The target is thioredoxin from Paenibacillus.

Target sequence: MKELAELTEKELLGRLAEPGNREAVLFFTPLCGTCKVAERMLQVVEASGKAIPLHKLNINYARELRQRWQIASVPCLVVVEAGEVQAREYAMHGVDFLFDLLKEA

Starting binder sequence: PRRRYTRDDIRRLMEALYRLAEEAREENGEMSLEEALRELGMLSALVDMFMEVYDVSREEALRRFLRQIRALQQ

A model of the two together, with the target as the first chain:
Amino acid sequence: MKELAELTEKELLGRLAEPGNREAVLFFTPLCGTCKVAERMLQVVEASGKAIPLHKLNINYARELRQRWQIASVPCLVVVEAGEVQAREYAMHGVDFLFDLLKEA
Amino acid sequence: PRRRYTRDDIRRLMEALYRLAEEAREENGEMSLEEALRELGMLSALVDMFMEVYDVSREEALRRFLRQIRALQQ
Repeated sequence: MKELAELTEKELLGRLAEPGNREAVLFFTPLCGTCKVAERMLQVVEASGKAIPLHKLNINYARELRQRWQIASVPCLVVVEAGEVQAREYAMHGVDFLFDLLKEA
Repeated sequence: PRRRYTRDDIRRLMEALYRLAEEAREENGEMSLEEALRELGMLSALVDMFMEVYDVSREEALRRFLRQIRALQQ
């Protein structure tokens, strides 16, 4: 199972500047155990073939978005649509919650 | 009202969980499939989804879920 594709902040800002469909970003840091748990659940959701685009972003290199989206801690899953935050989740709950949140319509 | 999950959704998630569990077992060759599923911590949520999709008790859902997971090993 492949890790989530990682974006730089510049790449994500570029995606946000264009009109776009719903997508999600997991903010993380290296050596964060709870972030690894969150990523494993997201890998299962992504592998189901039904998920909106999923990426991860190292918060240590995300100063603008950390501030803009008021990311208080990691892991944090942000769902964005058309440049607007639709969800900001710190408690991943379980793979059932994440699947429901992230599946394409 | 529409169901939140389909039977196809469950199948896809179970297959994905199975693949992740097999990767964990490859890293630890002595780990059983049941141990790997338990350590991944996703079993309860998938069983709950199974209960909802198939409209069965938790005991029945768990029994059928584990049967399907074991079938994927072959």

All structures and binding outcomes described here are computational predictions, and none comes from an experiment.

## Design 1

Together, p.Ser44Glu and p.Met49Ile in the binder are expected to lower affinity sharply relative to the starting sequence, which remains the reference. There, Ser44 has no stable target contact, while Met49, also on helix 3, rests against target Asp96 and Phe99. The variant cannot be placed reliably on the target. Branched isoleucine may fit less well than flexible methionine, but the two changes cannot be separated.

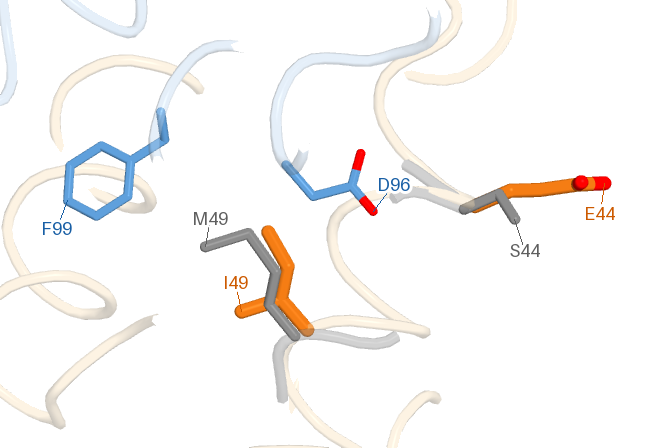
The p.Met49Ile and p.Ser44Glu variant is overlaid on the reference pose near target Asp96 and Phe99, with old side chains gray, new ones orange and target residues blue. Each close-up shows one of several predicted models, with close polar atoms joined by dashes; the text counts only contacts that most of the models share.

## Design 2

When p.Asp48Arg is modeled, the complex is greatly stabilized. Binder Asp48 on helix 3 holds a negative charge close to target Asp96, whereas arginine forms a salt bridge with it. Binder Asp9 and Met42 also gain contacts with target Lys50 and Arg40, respectively. Relief of charge repulsion is a likely cause, with or without help from the bridge. This design becomes the reference.

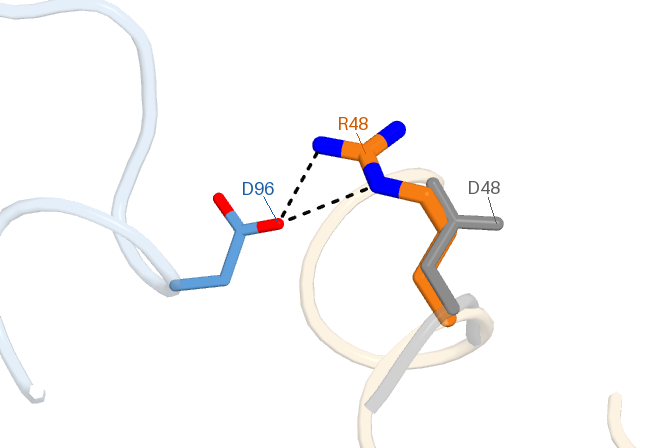
The p.Asp48Arg change is shown beside target Asp96.

## Design 3

With p.Arg19Leu, p.Met42Val and p.Arg48His, predicted affinity is much lower than that of the reference. Before the changes, binder Arg19 grazes target Met1 and Ala47, binder Met42 nestles among target Arg40, Met41, Val44 and Val95, and binder Arg48 pairs with target Asp96. No dependable binding geometry emerges afterward. Valine may be too short to fill the methionine's place, and the changes are dropped.

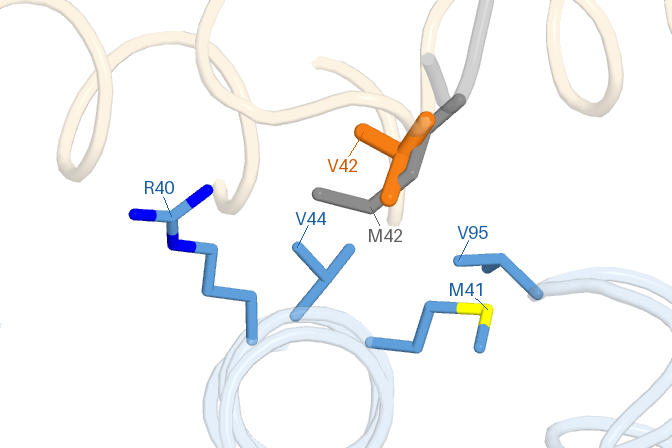
The p.Met42Val change is shown with target Arg40, Met41, Val44 and Val95.

## Design 4

For the binder carrying p.Tyr5Phe and p.Ala45Ser, predicted association is favored over the reference. In the binder's N-terminal loop, Tyr5 contacts target Phe99, while phenylalanine also lies against Asp96 and Asp100. On helix 3, Ser45 keeps alanine's packing against target Val95 and Asp96 and adds hydrogen bonds to the Val95 backbone and to Asp96. A small hydroxyl side chain plausibly satisfies these polar groups without crowding them.

Binder Arg4 also gains a salt bridge to target Asp100, while binder Met49 loses contact with target Phe99. Neither change can be credited alone, and both enter the reference.

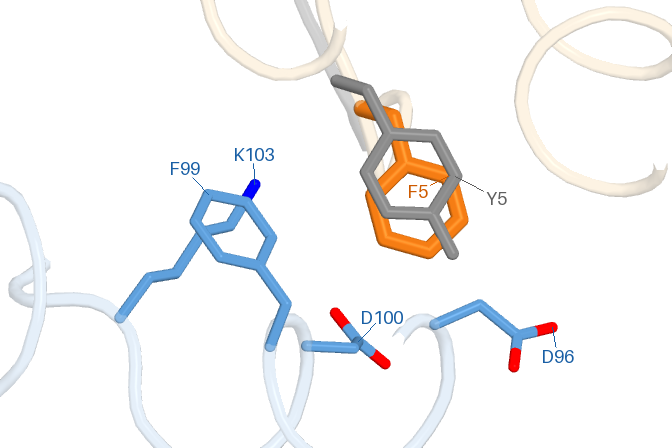
The p.Tyr5Phe change is shown with target Asp96, Phe99, Asp100 and Lys103.

## Design 5

With p.Asn28Arg, predicted binding stays about where it is. Neither asparagine nor arginine at this binder loop position makes a lasting target contact, so the added charge apparently finds no partner. The reference keeps Asn28.

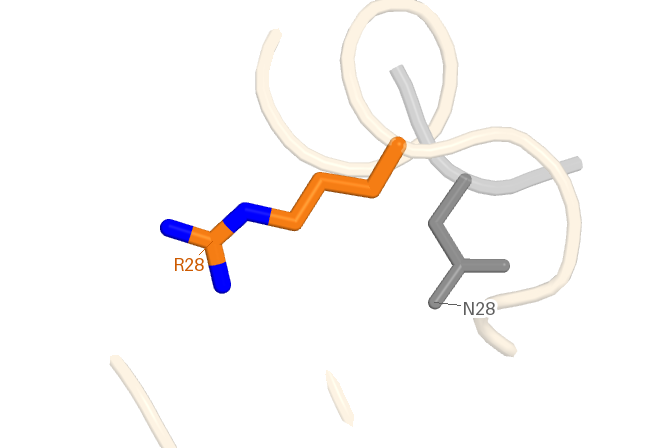
The p.Asn28Arg change is shown with no target residue near enough to draw.

## Design 6

Setting p.Ala16Tyr, p.Glu23Trp and p.Ser45Asn against the reference gives a large predicted advantage to the reference, which is retained. On binder helix 1, Ala16 sits against target Val44 and Ala47, and Glu23 hydrogen-bonds to the backbone of target Met1. Binder Ser45 bonds to target Val95 and Asp96. All three replacements are bulkier, so crowding is a reasonable inference, though the variant's placement is too uncertain to show it.

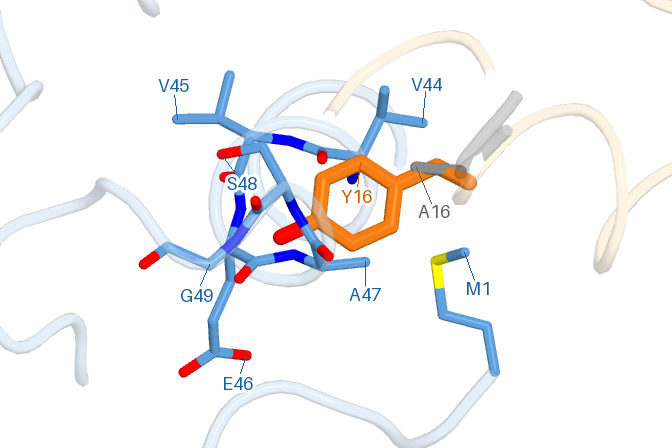
The p.Ala16Tyr change is overlaid on the reference pose near target Met1, Val44, Ala47 and Ser48.

## Design 7

The combination of p.Met42Tyr, p.Ser45Arg and p.Met49Leu is expected to lower affinity greatly and is not kept. In the reference, these helix 3 residues cover the target from Met41 and Val44 across to Val95 and Asp96. The variant has no trustworthy docked arrangement. Tyrosine may be too rigid to replace methionine, or arginine too large to replace serine, and a cost from leucine cannot be excluded.

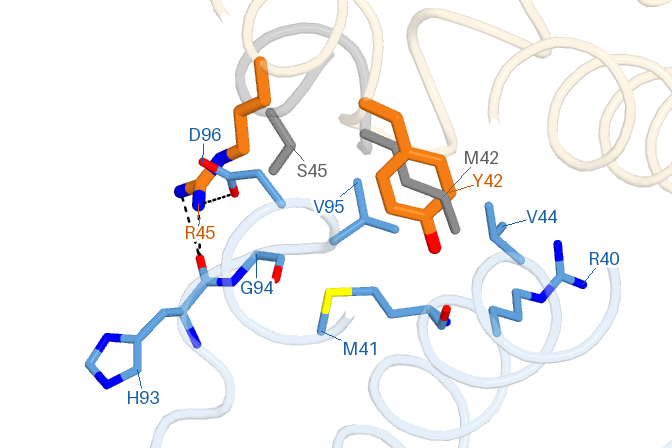
The p.Met42Tyr and p.Ser45Arg changes are shown with target residues including Met41, Val44, Val95 and Asp96.

## Design 8

When p.Glu23Ile and p.Leu40Ile are modeled, the complex is strongly destabilized. Binder Ile23 still touches target Met1, but its hydrocarbon side chain cannot reproduce glutamate's hydrogen bond to that backbone. On binder helix 2, Ile40 loses leucine's contact with target Arg40. The missing hydrogen bond is a plausible cause, although it is not tested alone. The reference stands.

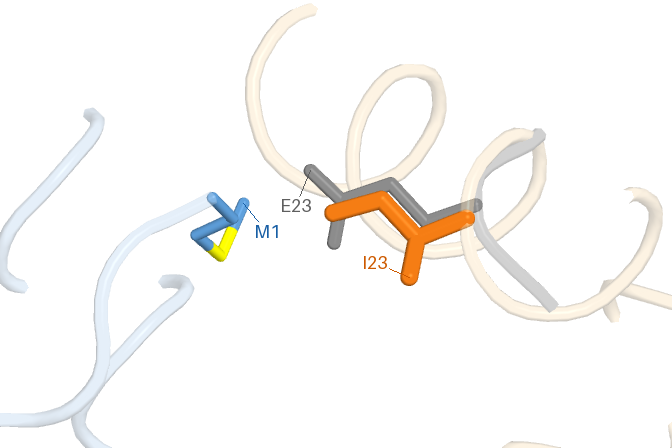
The p.Glu23Ile change is shown beside target Met1.

## Design 9

The variant with p.Arg12Ala, p.Ala24Val and p.Arg38Gln has higher predicted affinity than the reference. On binder helix 1, Ala12 gives up arginine's hydrogen bond to the target Ser48 backbone but still lies against Ser48 and Lys50. Binder Val24 newly brushes target Arg40, and binder position 38 has no stable contact in either form.

Binder Asp8 gains a salt bridge to target Lys50, and binder Asp9 reaches target Lys103, although binder Arg4 loses its backbone hydrogen bond to Lys103. Removing a positive side chain may free Lys50 to pair with aspartate. All three changes pass into the reference.

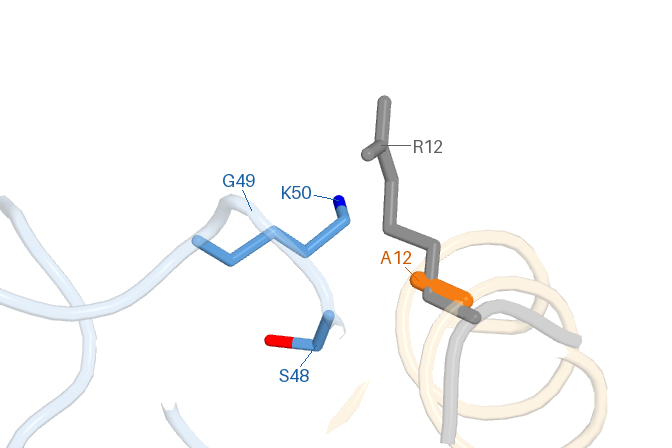
The p.Arg12Ala change is shown with target Ser48, Gly49 and Lys50.

## Design 10

For the binder carrying p.Thr6Ser, p.Leu17Phe and p.Leu20Ile, predicted association is disfavored relative to the reference. Binder Ser6 loses threonine's faint contact with target Lys103, while binder Phe17 meets target Val44 more fully than leucine does. Position 20 on helix 1 shifts from target Met1 and Arg40 to Gln43 and Val44, and binder Glu23 loses its hydrogen bond to Met1. The new side-chain shapes may seat the helix less well. None is kept.

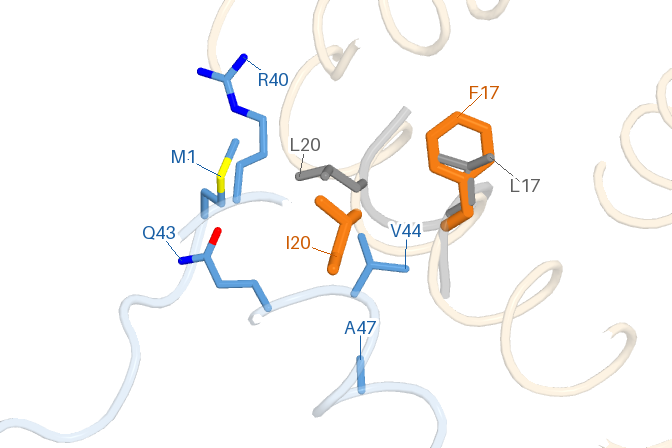
The p.Leu20Ile and p.Leu17Phe changes are shown with target Met1, Arg40, Gln43, Val44 and Ala47.

## Design 11

With p.Leu20Ile, p.Leu37Gly and p.Gly41Leu, computed binding goes down. Binder Ile20 again trades target Met1 and Arg40 for Gln43 and Val44, suggesting that branching near the backbone suits this site poorly. Binder positions 37 and 41 have no persistent target contact before or after, but putting glycine into a helix and removing it from a loop could strain the fold. The reference is unchanged.

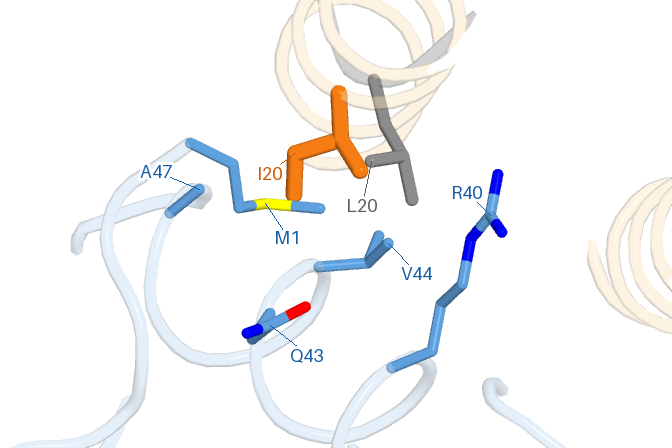
The p.Leu20Ile change is shown with target Met1, Arg40, Gln43, Val44 and Ala47.

## Design 12

Comparing p.Phe5Lys, p.Ala16Gly and p.Glu39Asp with the reference leaves the reference far ahead in predicted binding. Binder Lys5 keeps contact with target Phe99, loses Asp96 and forms a salt bridge with Asp100, but binder Arg4 loses its own bridge there. Binder Gly16 only skims target Val44 and Ala47, where alanine's methyl group fits closely, and glycine may also loosen helix 1. Either acid at binder position 39 just grazes target Arg40. The changes are discarded.

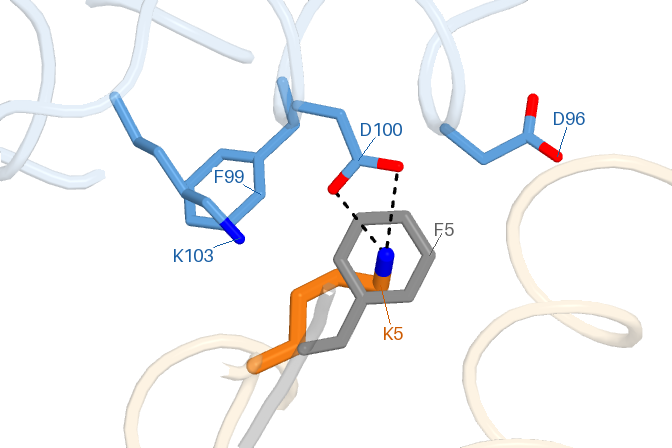
The p.Phe5Lys change is shown with target Asp96, Phe99, Asp100 and Lys103.

## Design 13

The change p.Arg48Ser is expected to leave affinity essentially intact. The salt bridge to target Asp96 gives way to a marginal contact, while binder Leu20 and Leu46 gain contacts with target Val44 and Val95, respectively. Since neutral serine does about as well as arginine, the gain in design 2 probably comes mainly from removing aspartate's negative charge. The reference keeps Arg48.

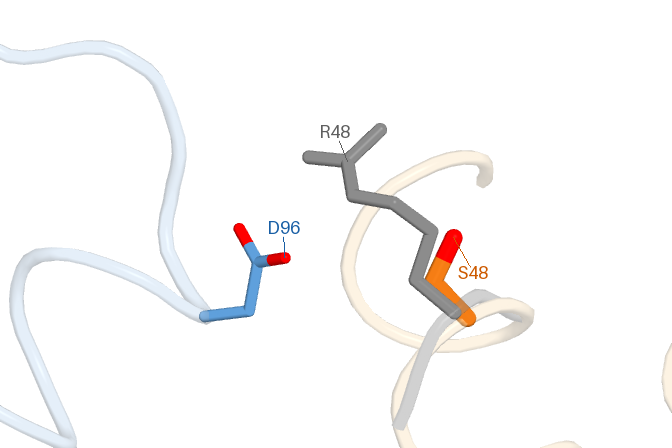
The p.Arg48Ser change is shown beside target Asp96.

## Design 14

When p.Glu39Phe and p.Leu43Thr are modeled, the complex is stabilized. On binder helix 2, Glu39 scarcely reaches target Arg40, whereas phenylalanine lies against it. An aromatic ring can interact favorably with arginine's flat, charged end, which may explain the gain. Binder Leu40 loses its contact with that arginine, and binder Leu20 gains one with target Val44. Binder position 43 makes no stable contact in either form but could act indirectly. Both changes join the reference.

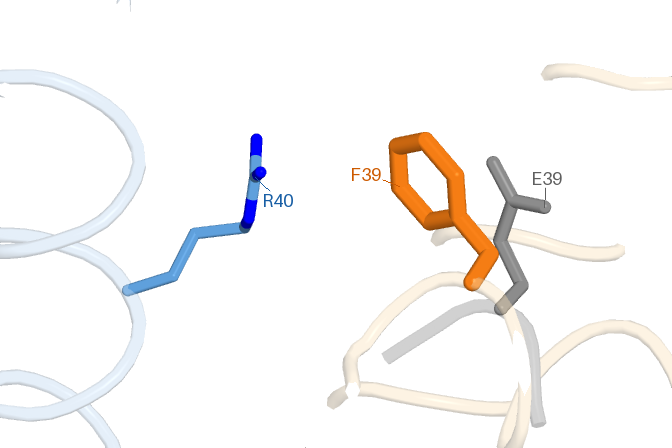
The p.Glu39Phe change is shown beside target Arg40.

## Design 15

With p.Phe5Pro and p.Arg19Gln, predicted affinity is about the same as that of the reference. Binder Pro5 gives up the ring's contacts with target Asp96, Phe99 and Asp100 and only brushes Lys103, while binder Arg4 loses its salt bridge. In possible compensation, binder Arg2 hydrogen-bonds to the target Asp100 backbone, and binder Gln19 meets target Met1 more closely than arginine does. The ring thus appears dispensable in this setting, but neither change is adopted.

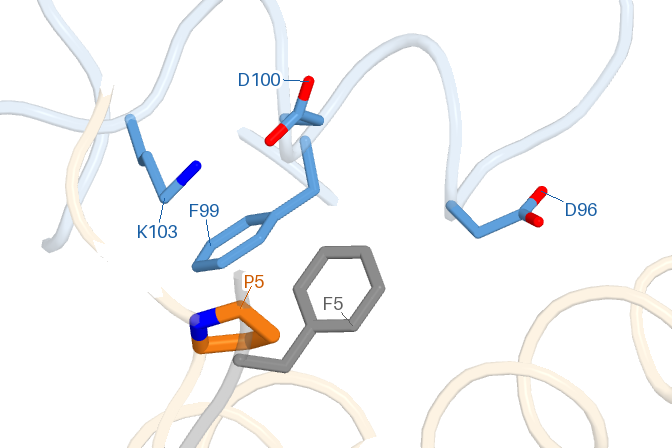
The p.Phe5Pro change is shown with target Asp96, Phe99, Asp100 and Lys103.

## Design 16

For the binder carrying p.Phe5His, p.Leu20Ile and p.Met42Ile, modeled association is strongly disfavored, and the reference stands. Binder His5 hydrogen-bonds to the target Asp96 backbone but loses Phe99 and Asp100. Binder Ile20 adds contact with target Gln43, while the hydrogen bond to target Met1 passes from binder Glu23 to Glu27. Binder Ile42 retains target Met41, Val44 and Val95 but no longer reaches Arg40. Any of these shifts could contribute.

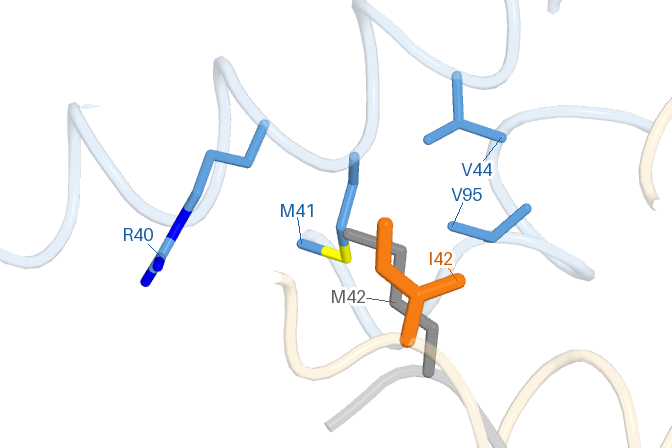
The p.Met42Ile change is shown with target Arg40, Met41, Val44 and Val95.

## Design 17

With p.Met42Ile and p.Met49Val, predicted binding falls steeply. Binder Ile42 again loses target Arg40, while binder Val49 keeps methionine's contact with target Asp96. On binder helix 1, Leu13 and Leu20 both lose target Val44, and Leu13 also loses target Ser48. Shorter, branched side chains on helix 3 may therefore alter how the whole binder sits. Neither change is kept.

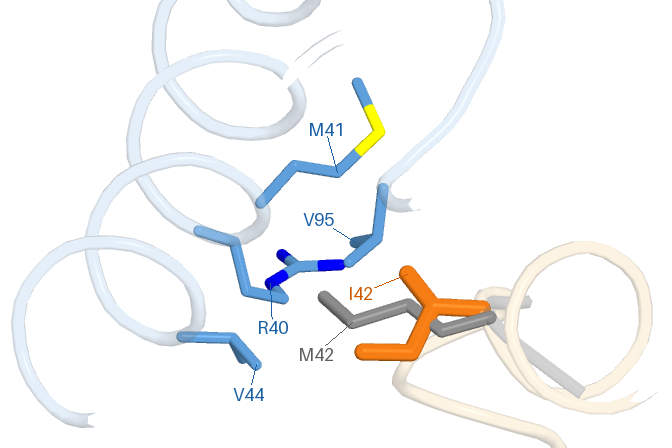
The p.Met42Ile change is shown among target Arg40, Met41, Val44 and Val95.

## The final binder

Design 14 is the best overall, with far better predicted binding than the starting sequence and a confidently modeled interface. It carries p.Tyr5Phe, p.Arg12Ala, p.Ala24Val, p.Arg38Gln, p.Glu39Phe, p.Leu43Thr, p.Ala45Ser and p.Asp48Arg.

Final binder sequence: PRRRFTRDDIRALMEALYRLAEEVREENGEMSLEEALQFLGMTSSLVRMFMEVYDVSREEALRRFLRQIRALQQ

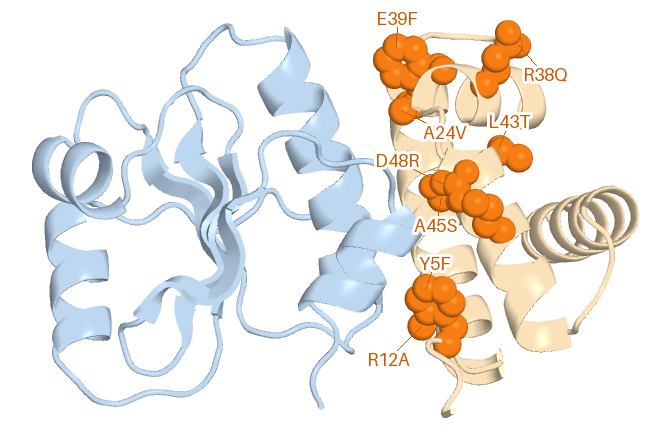
The final complex is shown with the target pale blue, the binder pale orange and the side chains that differ from the start as orange spheres.

The predictions favor a binder that covers the target's hydrophobic surface at Met41, Val44, Ala47, Val95 and Phe99. Binder Leu13, Ala16, Leu20 and Met42 provide this cover, with a small side chain preferred at 16, leucine at 20 and flexible methionine at both 42 and nearby 49. Every design with isoleucine at 20, or with isoleucine or valine at 42 or 49, is predicted to bind less well, though always alongside other changes.

Around this core, the clearest preference is to avoid a negative charge at binder position 48, opposite target Asp96, where arginine and serine both serve. The predictions also favor designs with small, polar Ser45 bonding to target Val95 and Asp96, Glu23 bonding to the target Met1 backbone, and aromatic Phe39 against target Arg40. In the best design, binder Arg4 pairs with target Asp100, and binder Asp8 and Asp9, beside a small Ala12, complement target Lys50 and Lys103. Phenylalanine suits binder position 5 without appearing essential. On the weaker evidence of combined changes, the predictions discourage glycine or bulk at 16, larger side chains at 45 and hydrophobic replacements at 23.